# Edits to a minibinder against a Thorarchaeota DUF1844 protein

The target was the DUF1844 domain-containing protein from a Thorarchaeota archaeon.

Target sequence: MNENEIDILAEKVAIAIIDKLFEAGNLEISHFPPASEEEIMIGELGRLMTLMSTYEDKEEYEKAAIIKRKIEILQNKYNKK

Starting binder: SSHRGALIGFRKSVSVIKRRLKRARRLGPSSLSPKEVAKYLSLLRTLISVGERLGAKKSDIREAKNLVRFVKREFQ

All structures and effects on binding described here were computed, and none was measured in an experiment.

## Trial 1: H3R and V50A

With H3R and V50A, the modelled interface improved greatly over the starting binder. In binder helix 1, H3 had only grazed target E39, whereas the longer, positively charged arginine formed a salt bridge with it. In helix 2, A50 kept valine's contacts with target E38 and I42, perhaps fitting more easily in a tight space. Neither edit could be credited alone, and both entered the working design.

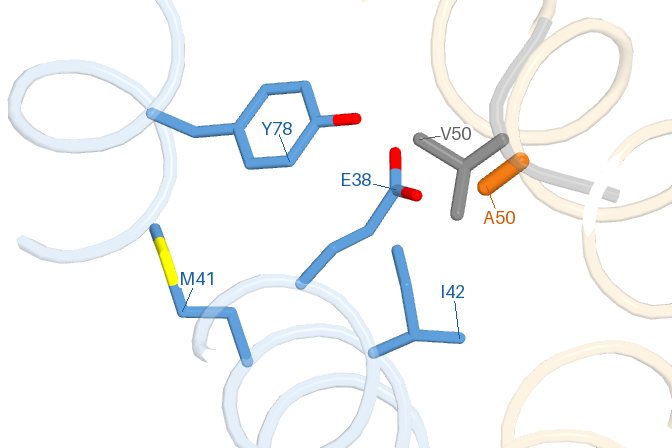
V50A beside target E38, M41, I42 and Y78, with the old side chain gray, the new one orange and target residues blue. The close-ups each come from a single predicted structure, whose polar contacts are dashed; the text follows the consensus of the predictions, so the two can differ.

## Trial 2: R23Y and K39Y

The pair R23Y and K39Y was computed to be unfavorable and was not kept. Binder R23 in helix 1 and K39 in helix 2 had formed salt bridges with target E56 and E72, respectively. Y23 found no lasting partner, Y39 lay against target Q75, and binder L47 lost contact with target I42. Neutral rings were probably poor substitutes for positive charges facing these glutamates.

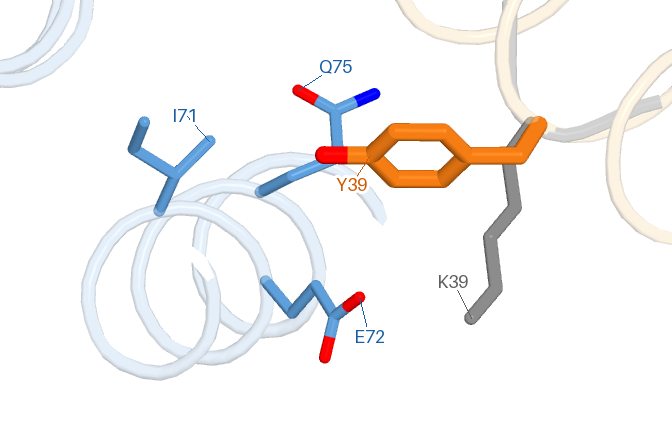
K39Y with target I71, E72 and Q75, the old binder superimposed on the new pose.

## Trial 3: S13T

The modelled interface deteriorated with S13T, so serine stayed. In binder helix 1, S13 rested against target L45 and hydrogen-bonded to the backbone of target G46. Threonine kept both interactions and also reached target M49, but binder L43 and L47 lost contact with target L45 and I42, respectively. The added methyl group may have disturbed the seating of helix 2.

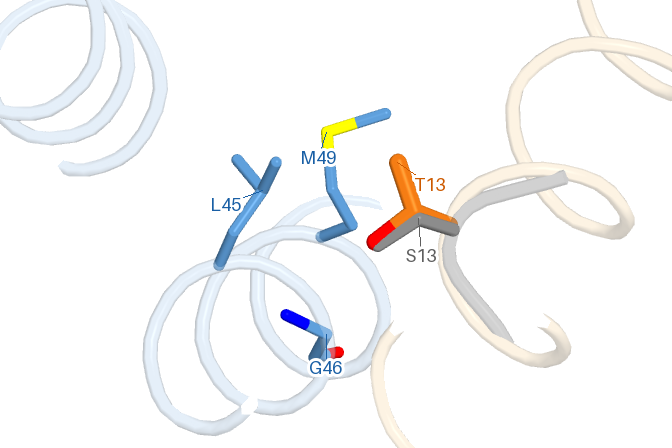
S13T with target L45, G46 and M49.

## Trial 4: R20F and L54V

Together, R20F and L54V improved the modelled interface and joined the working design. Binder R20, in helix 1, had touched target M52 and formed a salt bridge with E56, but lay near the target's positively charged K68. Phenylalanine lay against target M52, S53 and E56, plausibly trading the bridge for nonpolar contact and relief from repulsion.

In helix 2, V54 touched target E38, E39 and I42, where leucine had met only E39. Binder S42 and T46 gained hydrogen bonds to target Q75, while binder R3 lost its salt bridge. Each edit's share of the gain was unresolved.

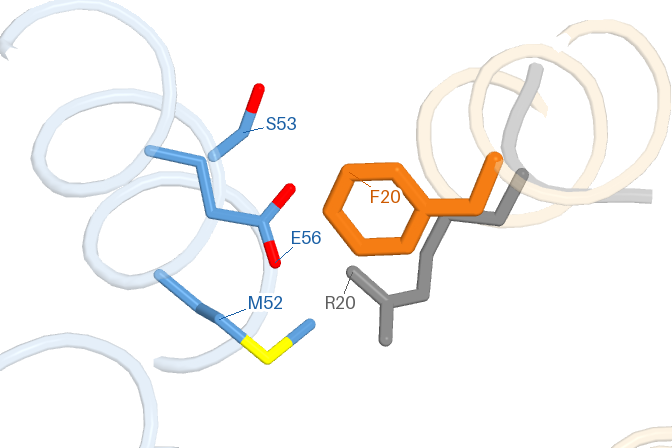
R20F with target M52, S53 and E56.

## Trial 5: L43A

L43A was computed to be strongly unfavorable and was discarded. The leucine, in binder helix 2, had nestled against target L45 and Q75. The variant could not be placed reliably on the target, so its contacts were unknown, but alanine was probably too short to fill this partly hydrophobic site.

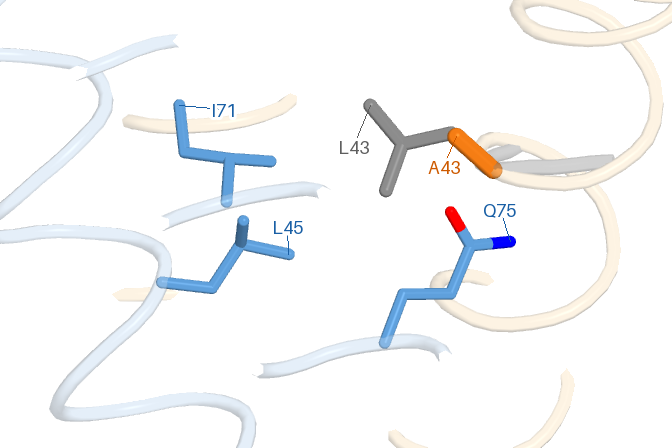
L43A with target L45, I71 and Q75, the variant superimposed on the earlier design's pose.

## Trial 6: R3F and R53L

Combining R3F with R53L made the modelled interface deteriorate sharply, and neither was kept. Binder R3 had by then only brushed target E39, while R53 in helix 2 lay along target E38 and formed a salt bridge with it. No dependable arrangement of the complex emerged. Removing two positive charges from this acidic end of the site was a plausible cause.

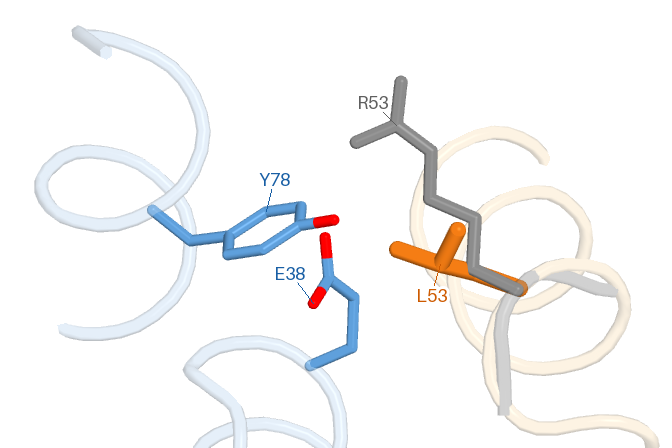
R53L with target E38 and Y78, the variant superimposed on the earlier design's pose.

## Trial 7: S13I

Under S13I, the modelled interface deteriorated greatly, and serine was again retained. The variant's placement was uncertain, but isoleucine has no hydroxyl to bond with the backbone of target G46. Since threonine had kept that bond and still fared worse than serine, branched bulk beside target L45 probably mattered too.

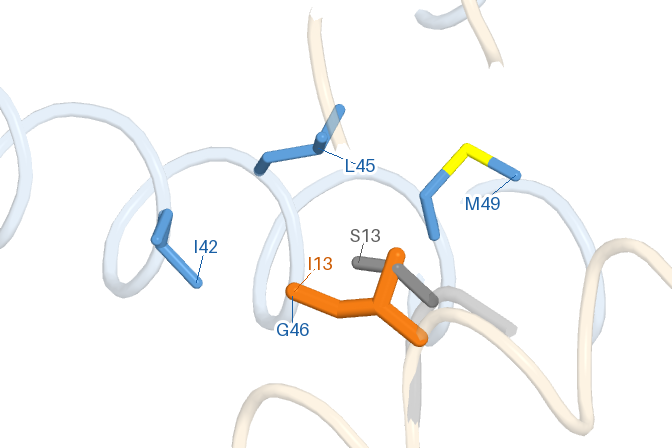
S13I with target I42, L45, G46 and M49, the variant superimposed on the earlier design's pose.

## Trial 8: V16L and T46Y

V16L with T46Y was computed to be highly unfavorable, leaving the working design unchanged. Binder V16, in helix 1, had sat against target M49 and S53. Binder T46, in helix 2, had hydrogen-bonded to target Q75 and N79 and touched Y78. Both replacements were larger and might have crowded these close contacts, but without a trustworthy model of the complex, neither could be singled out.

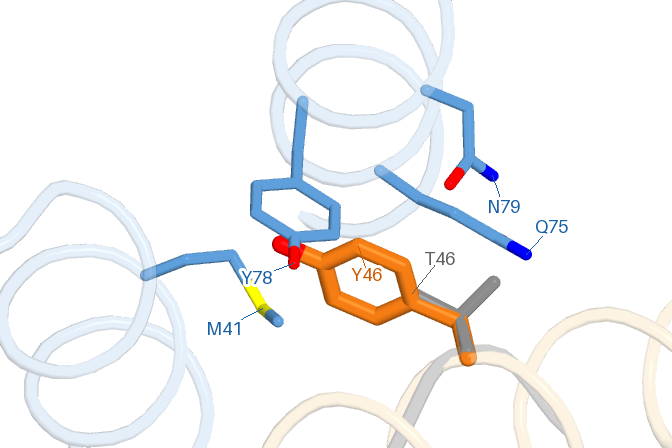
T46Y with target M41, Q75, Y78 and N79, the variant superimposed on the earlier design's pose.

## Trial 9: G9D

The modelled interface deteriorated markedly with G9D, which was dropped. Glycine in binder helix 1 had lightly touched target I42 and G46, whereas aspartate pressed against target I42 and G43. Binder A6 lost contact with target I42, although binder F20 and L47 gained contacts with target M49 and L45, respectively. The likely cost was forcing a charged group into a close, largely nonpolar gap between helices.

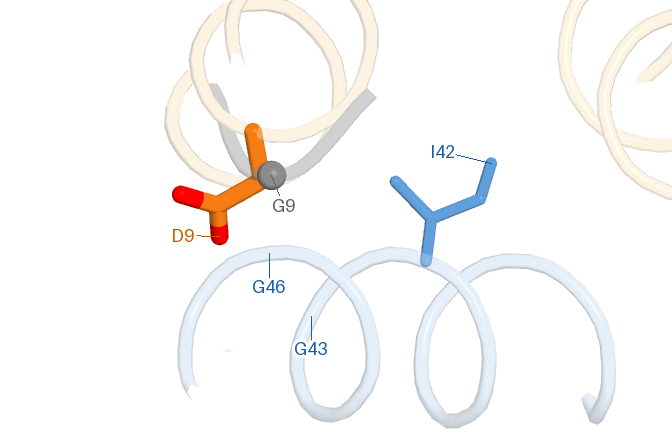
G9D with target I42, G43 and G46.

## Trial 10: F20L

F20L left the modelled interface essentially unchanged, and the working design kept phenylalanine. The ring had lain against target M52, S53 and E56, while leucine only skimmed M52 and E56. That the lighter contact cost so little suggested that this binder position did not need an aromatic ring.

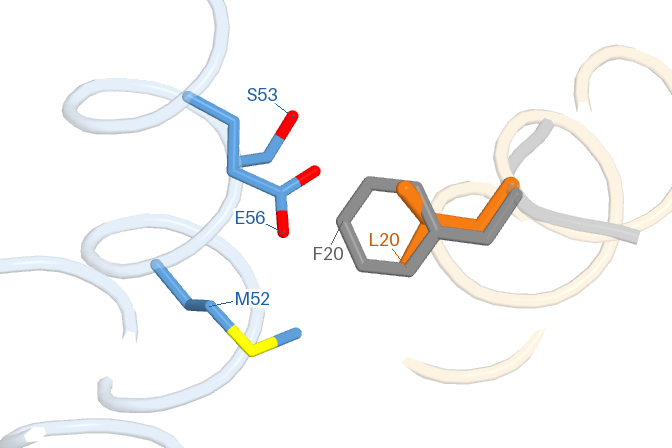
F20L with target M52, S53 and E56.

## Trial 11: S42Q

S42Q was computed to be very unfavorable and was not adopted. Serine in binder helix 2 had hydrogen-bonded to target Q75 through both its backbone and its side chain. The variant had no well-defined position on the target. Glutamine can also form hydrogen bonds, but may have been too long for so near a partner.

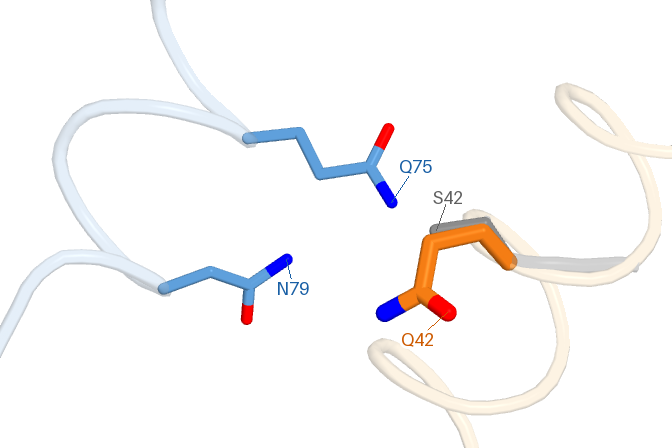
S42Q with target Q75 and N79, the variant superimposed on the earlier design's pose.

## Trial 12: A6E

With A6E, the modelled interface deteriorated severely, so alanine remained. Its methyl group, in binder helix 1, had fitted against target E39 and I42. Although the variant's contacts could not be established, glutamate would be expected both to crowd this spot and to repel target E39.

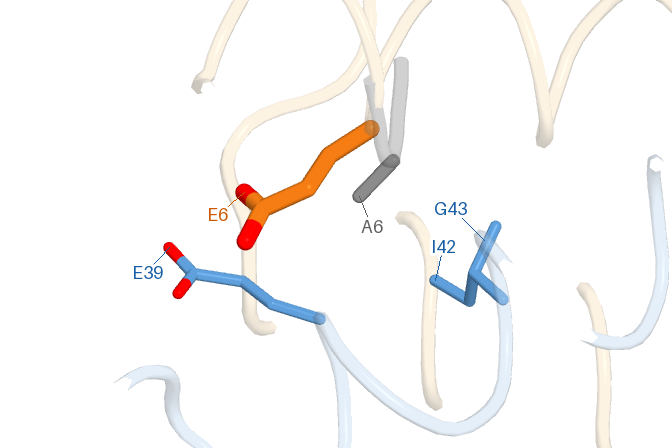
A6E with target E39, I42 and G43, the variant superimposed on the earlier design's pose.

## Trial 13: R3M and A50V

R3M and A50V together were computed to be strongly unfavorable, and both were set aside. Methionine removed the binder's charge near target E39, while valine restored bulk where binder A50 had fitted against target E38, I42 and Y78. No reliable complex was obtained. The result agreed with trial 1, but again did not separate the two positions.

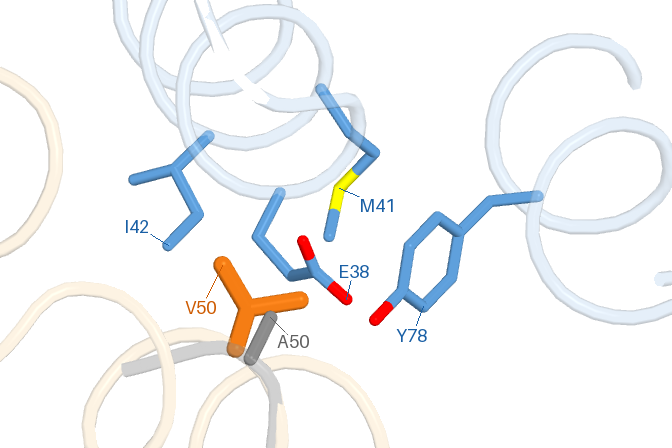
A50V with target E38, M41, I42 and Y78, the variant superimposed on the earlier design's pose.

## Trial 14: L43I and V54E

A large deterioration of the modelled interface followed L43I and V54E, and neither was retained. How this variant sat on the target was unclear. Isoleucine branches nearer the backbone than leucine, which may have spoiled the fit with target L45 and Q75. Alternatively, glutamate may have been repelled where binder V54 had touched target E38, E39 and I42.

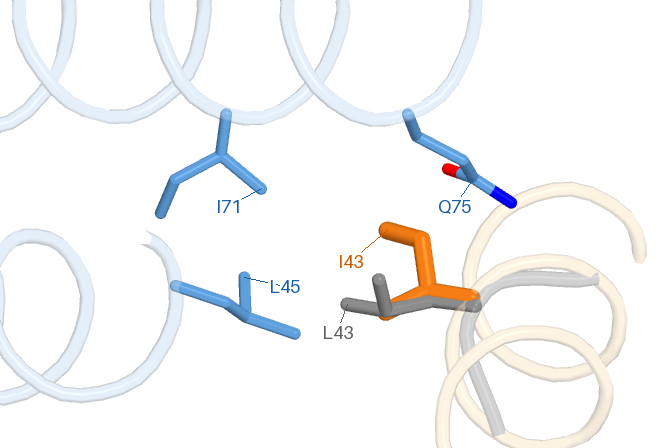
L43I with target L45, I71 and Q75, the variant superimposed on the earlier design's pose.

## Trial 15: R3Q

On its own, R3Q was computed to be highly unfavorable, and arginine stayed. Binder R3 had made only marginal contact with target E39, and the variant gave no dependable pose, so the contacts did not explain the size of the loss. Longer-range attraction to the acidic target surface may have contributed.

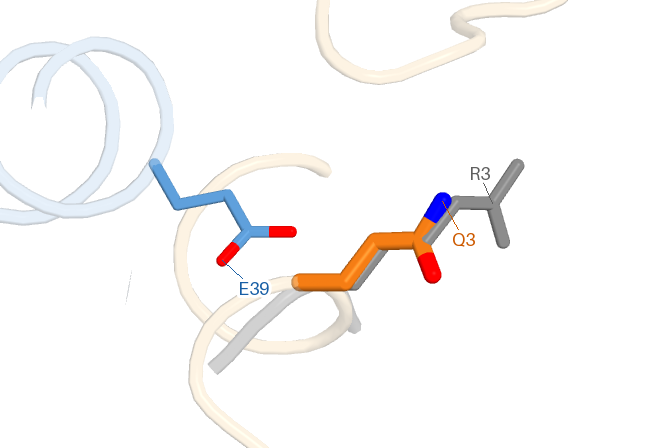
R3Q with target E39, the variant superimposed on the earlier design's pose.

## Trial 16: S13D and R19I

The modelled interface deteriorated greatly when S13D and R19I were combined, and the pair was discarded. Aspartate introduced a negative charge where binder S13 had bonded to the backbone of target G46. Isoleucine could supply neither the hydrogen bond to target S53 nor the salt bridge to target D57 made by R19 in binder helix 1. The variant's placement was uncertain, and either edit could have been responsible.

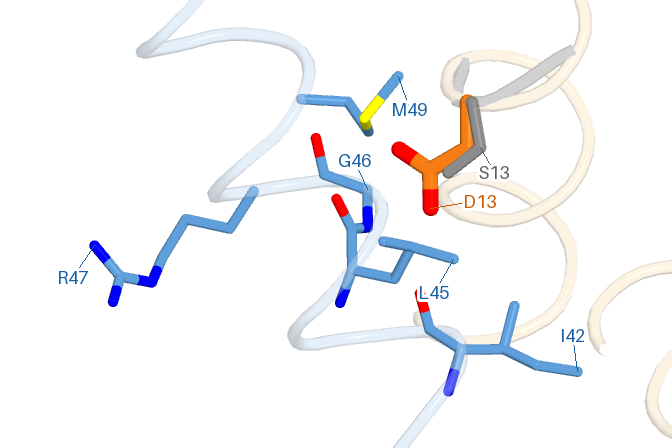
S13D with target I42, L45, G46, R47 and M49, the variant superimposed on the earlier design's pose.

## Trial 17: R19K

R19K was computed to be favorable and entered the working design. Like arginine, the binder's lysine hydrogen-bonded to target S53 and formed a salt bridge with target D57. Its more compact charged group may have fitted better, but the unchanged contacts did not account for the gain.

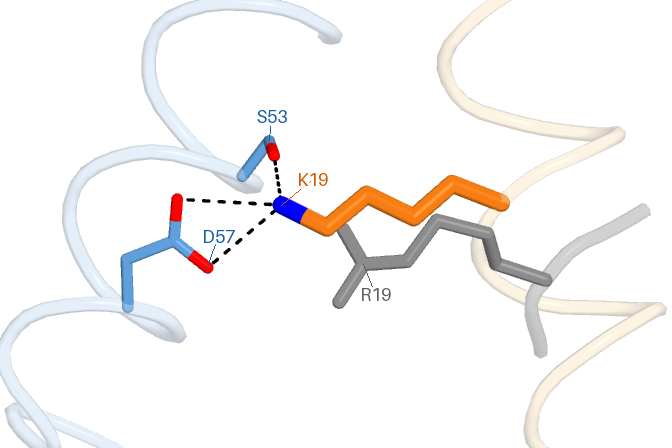
R19K with target S53 and D57.

## Trial 18: S1Y and F20G

With S1Y and F20G, the modelled interface deteriorated sharply, and neither was carried forward. At the binder's N-terminus, Y1 just reached A35 in a target loop, where serine had had no stable partner. G20 lost the ring's contacts with target M52, S53 and E56.

Binder S2 also lost target A35 and E39, and binder R23 lost its bridge to target E56, although binder T46 gained contact with target M41. Glycine may have loosened helix 1, but its effect could not be separated from tyrosine's.

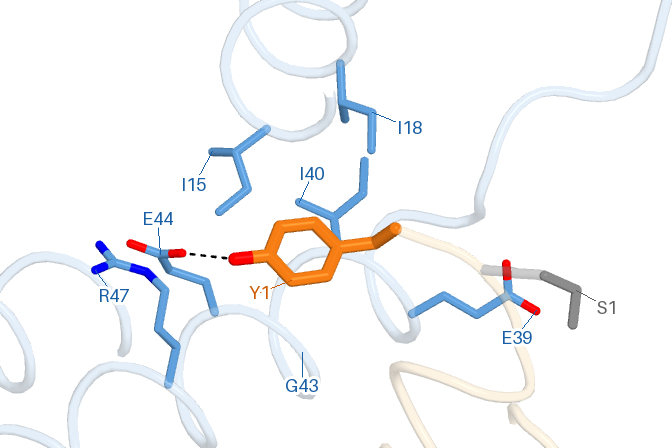
S1Y with target I15, I18, E39, I40, G43, E44 and R47, the old binder superimposed on the new pose.

## Trial 19: R3K and V16L

R3K with V16L was computed to be unfavorable and was not kept. Binder K3 retained the positive charge and, like arginine, only grazed target E39. Binder L16 added target T50 to valine's contacts with M49 and S53, while binder F20 gained target M49 and lost E56. Leucine may have shifted the local fit, though the contacts did not show which edit was costly.

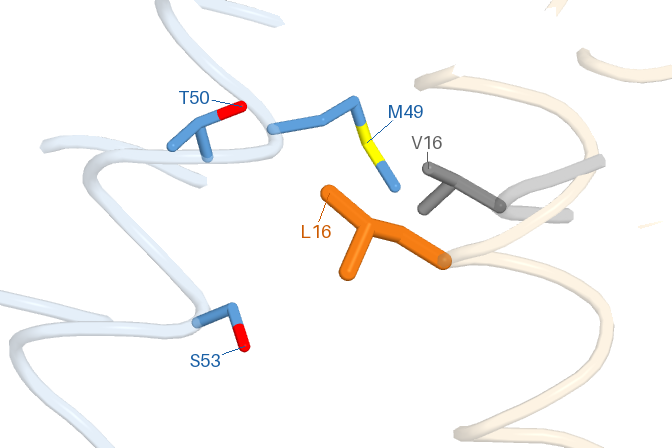
V16L with target M49, T50 and S53.

## What the target wants from a binder

The best design, reached in trial 17, carried H3R, R19K, R20F, V50A and L54V. Its interface was confidently modelled and was computed to be far more favorable than the starting one.

Final binder: SSRRGALIGFRKSVSVIKKFLKRARRLGPSSLSPKEVAKYLSLLRTLISAGERVGAKKSDIREAKNLVRFVKREFQ

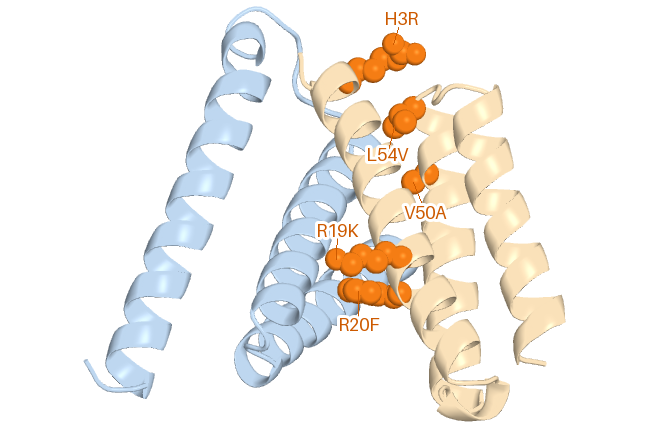
The final complex, with the target pale blue, the binder pale orange and side chains that differ from the start as orange spheres.

The predictions favored small residues where binder helix 1 ran closest to the target: A6 and G9 near target I42, and S13 bonded to the backbone of target G46. Further along, binder V16 and I17 covered target M49, and phenylalanine or leucine served at binder position 20 beside target M52.

In helix 2, the predictions favored L43 against target L45, with short polar S42 and T46 bonding to target Q75. The compact A50 and V54 suited the surface around target I42, although neither was tested alone.

Positive binder residues faced the target's acidic groups: R3 near E39, K19 at D57, R23 at E56, K39 at E72 and R53 at E38. Single edits supported only the first two. The changes to avoid, by these predictions, were acidic residues at binder positions 6 and 9, larger side chains at 13 and 42, trimming L43 to alanine, and loss of the positive charge at 3.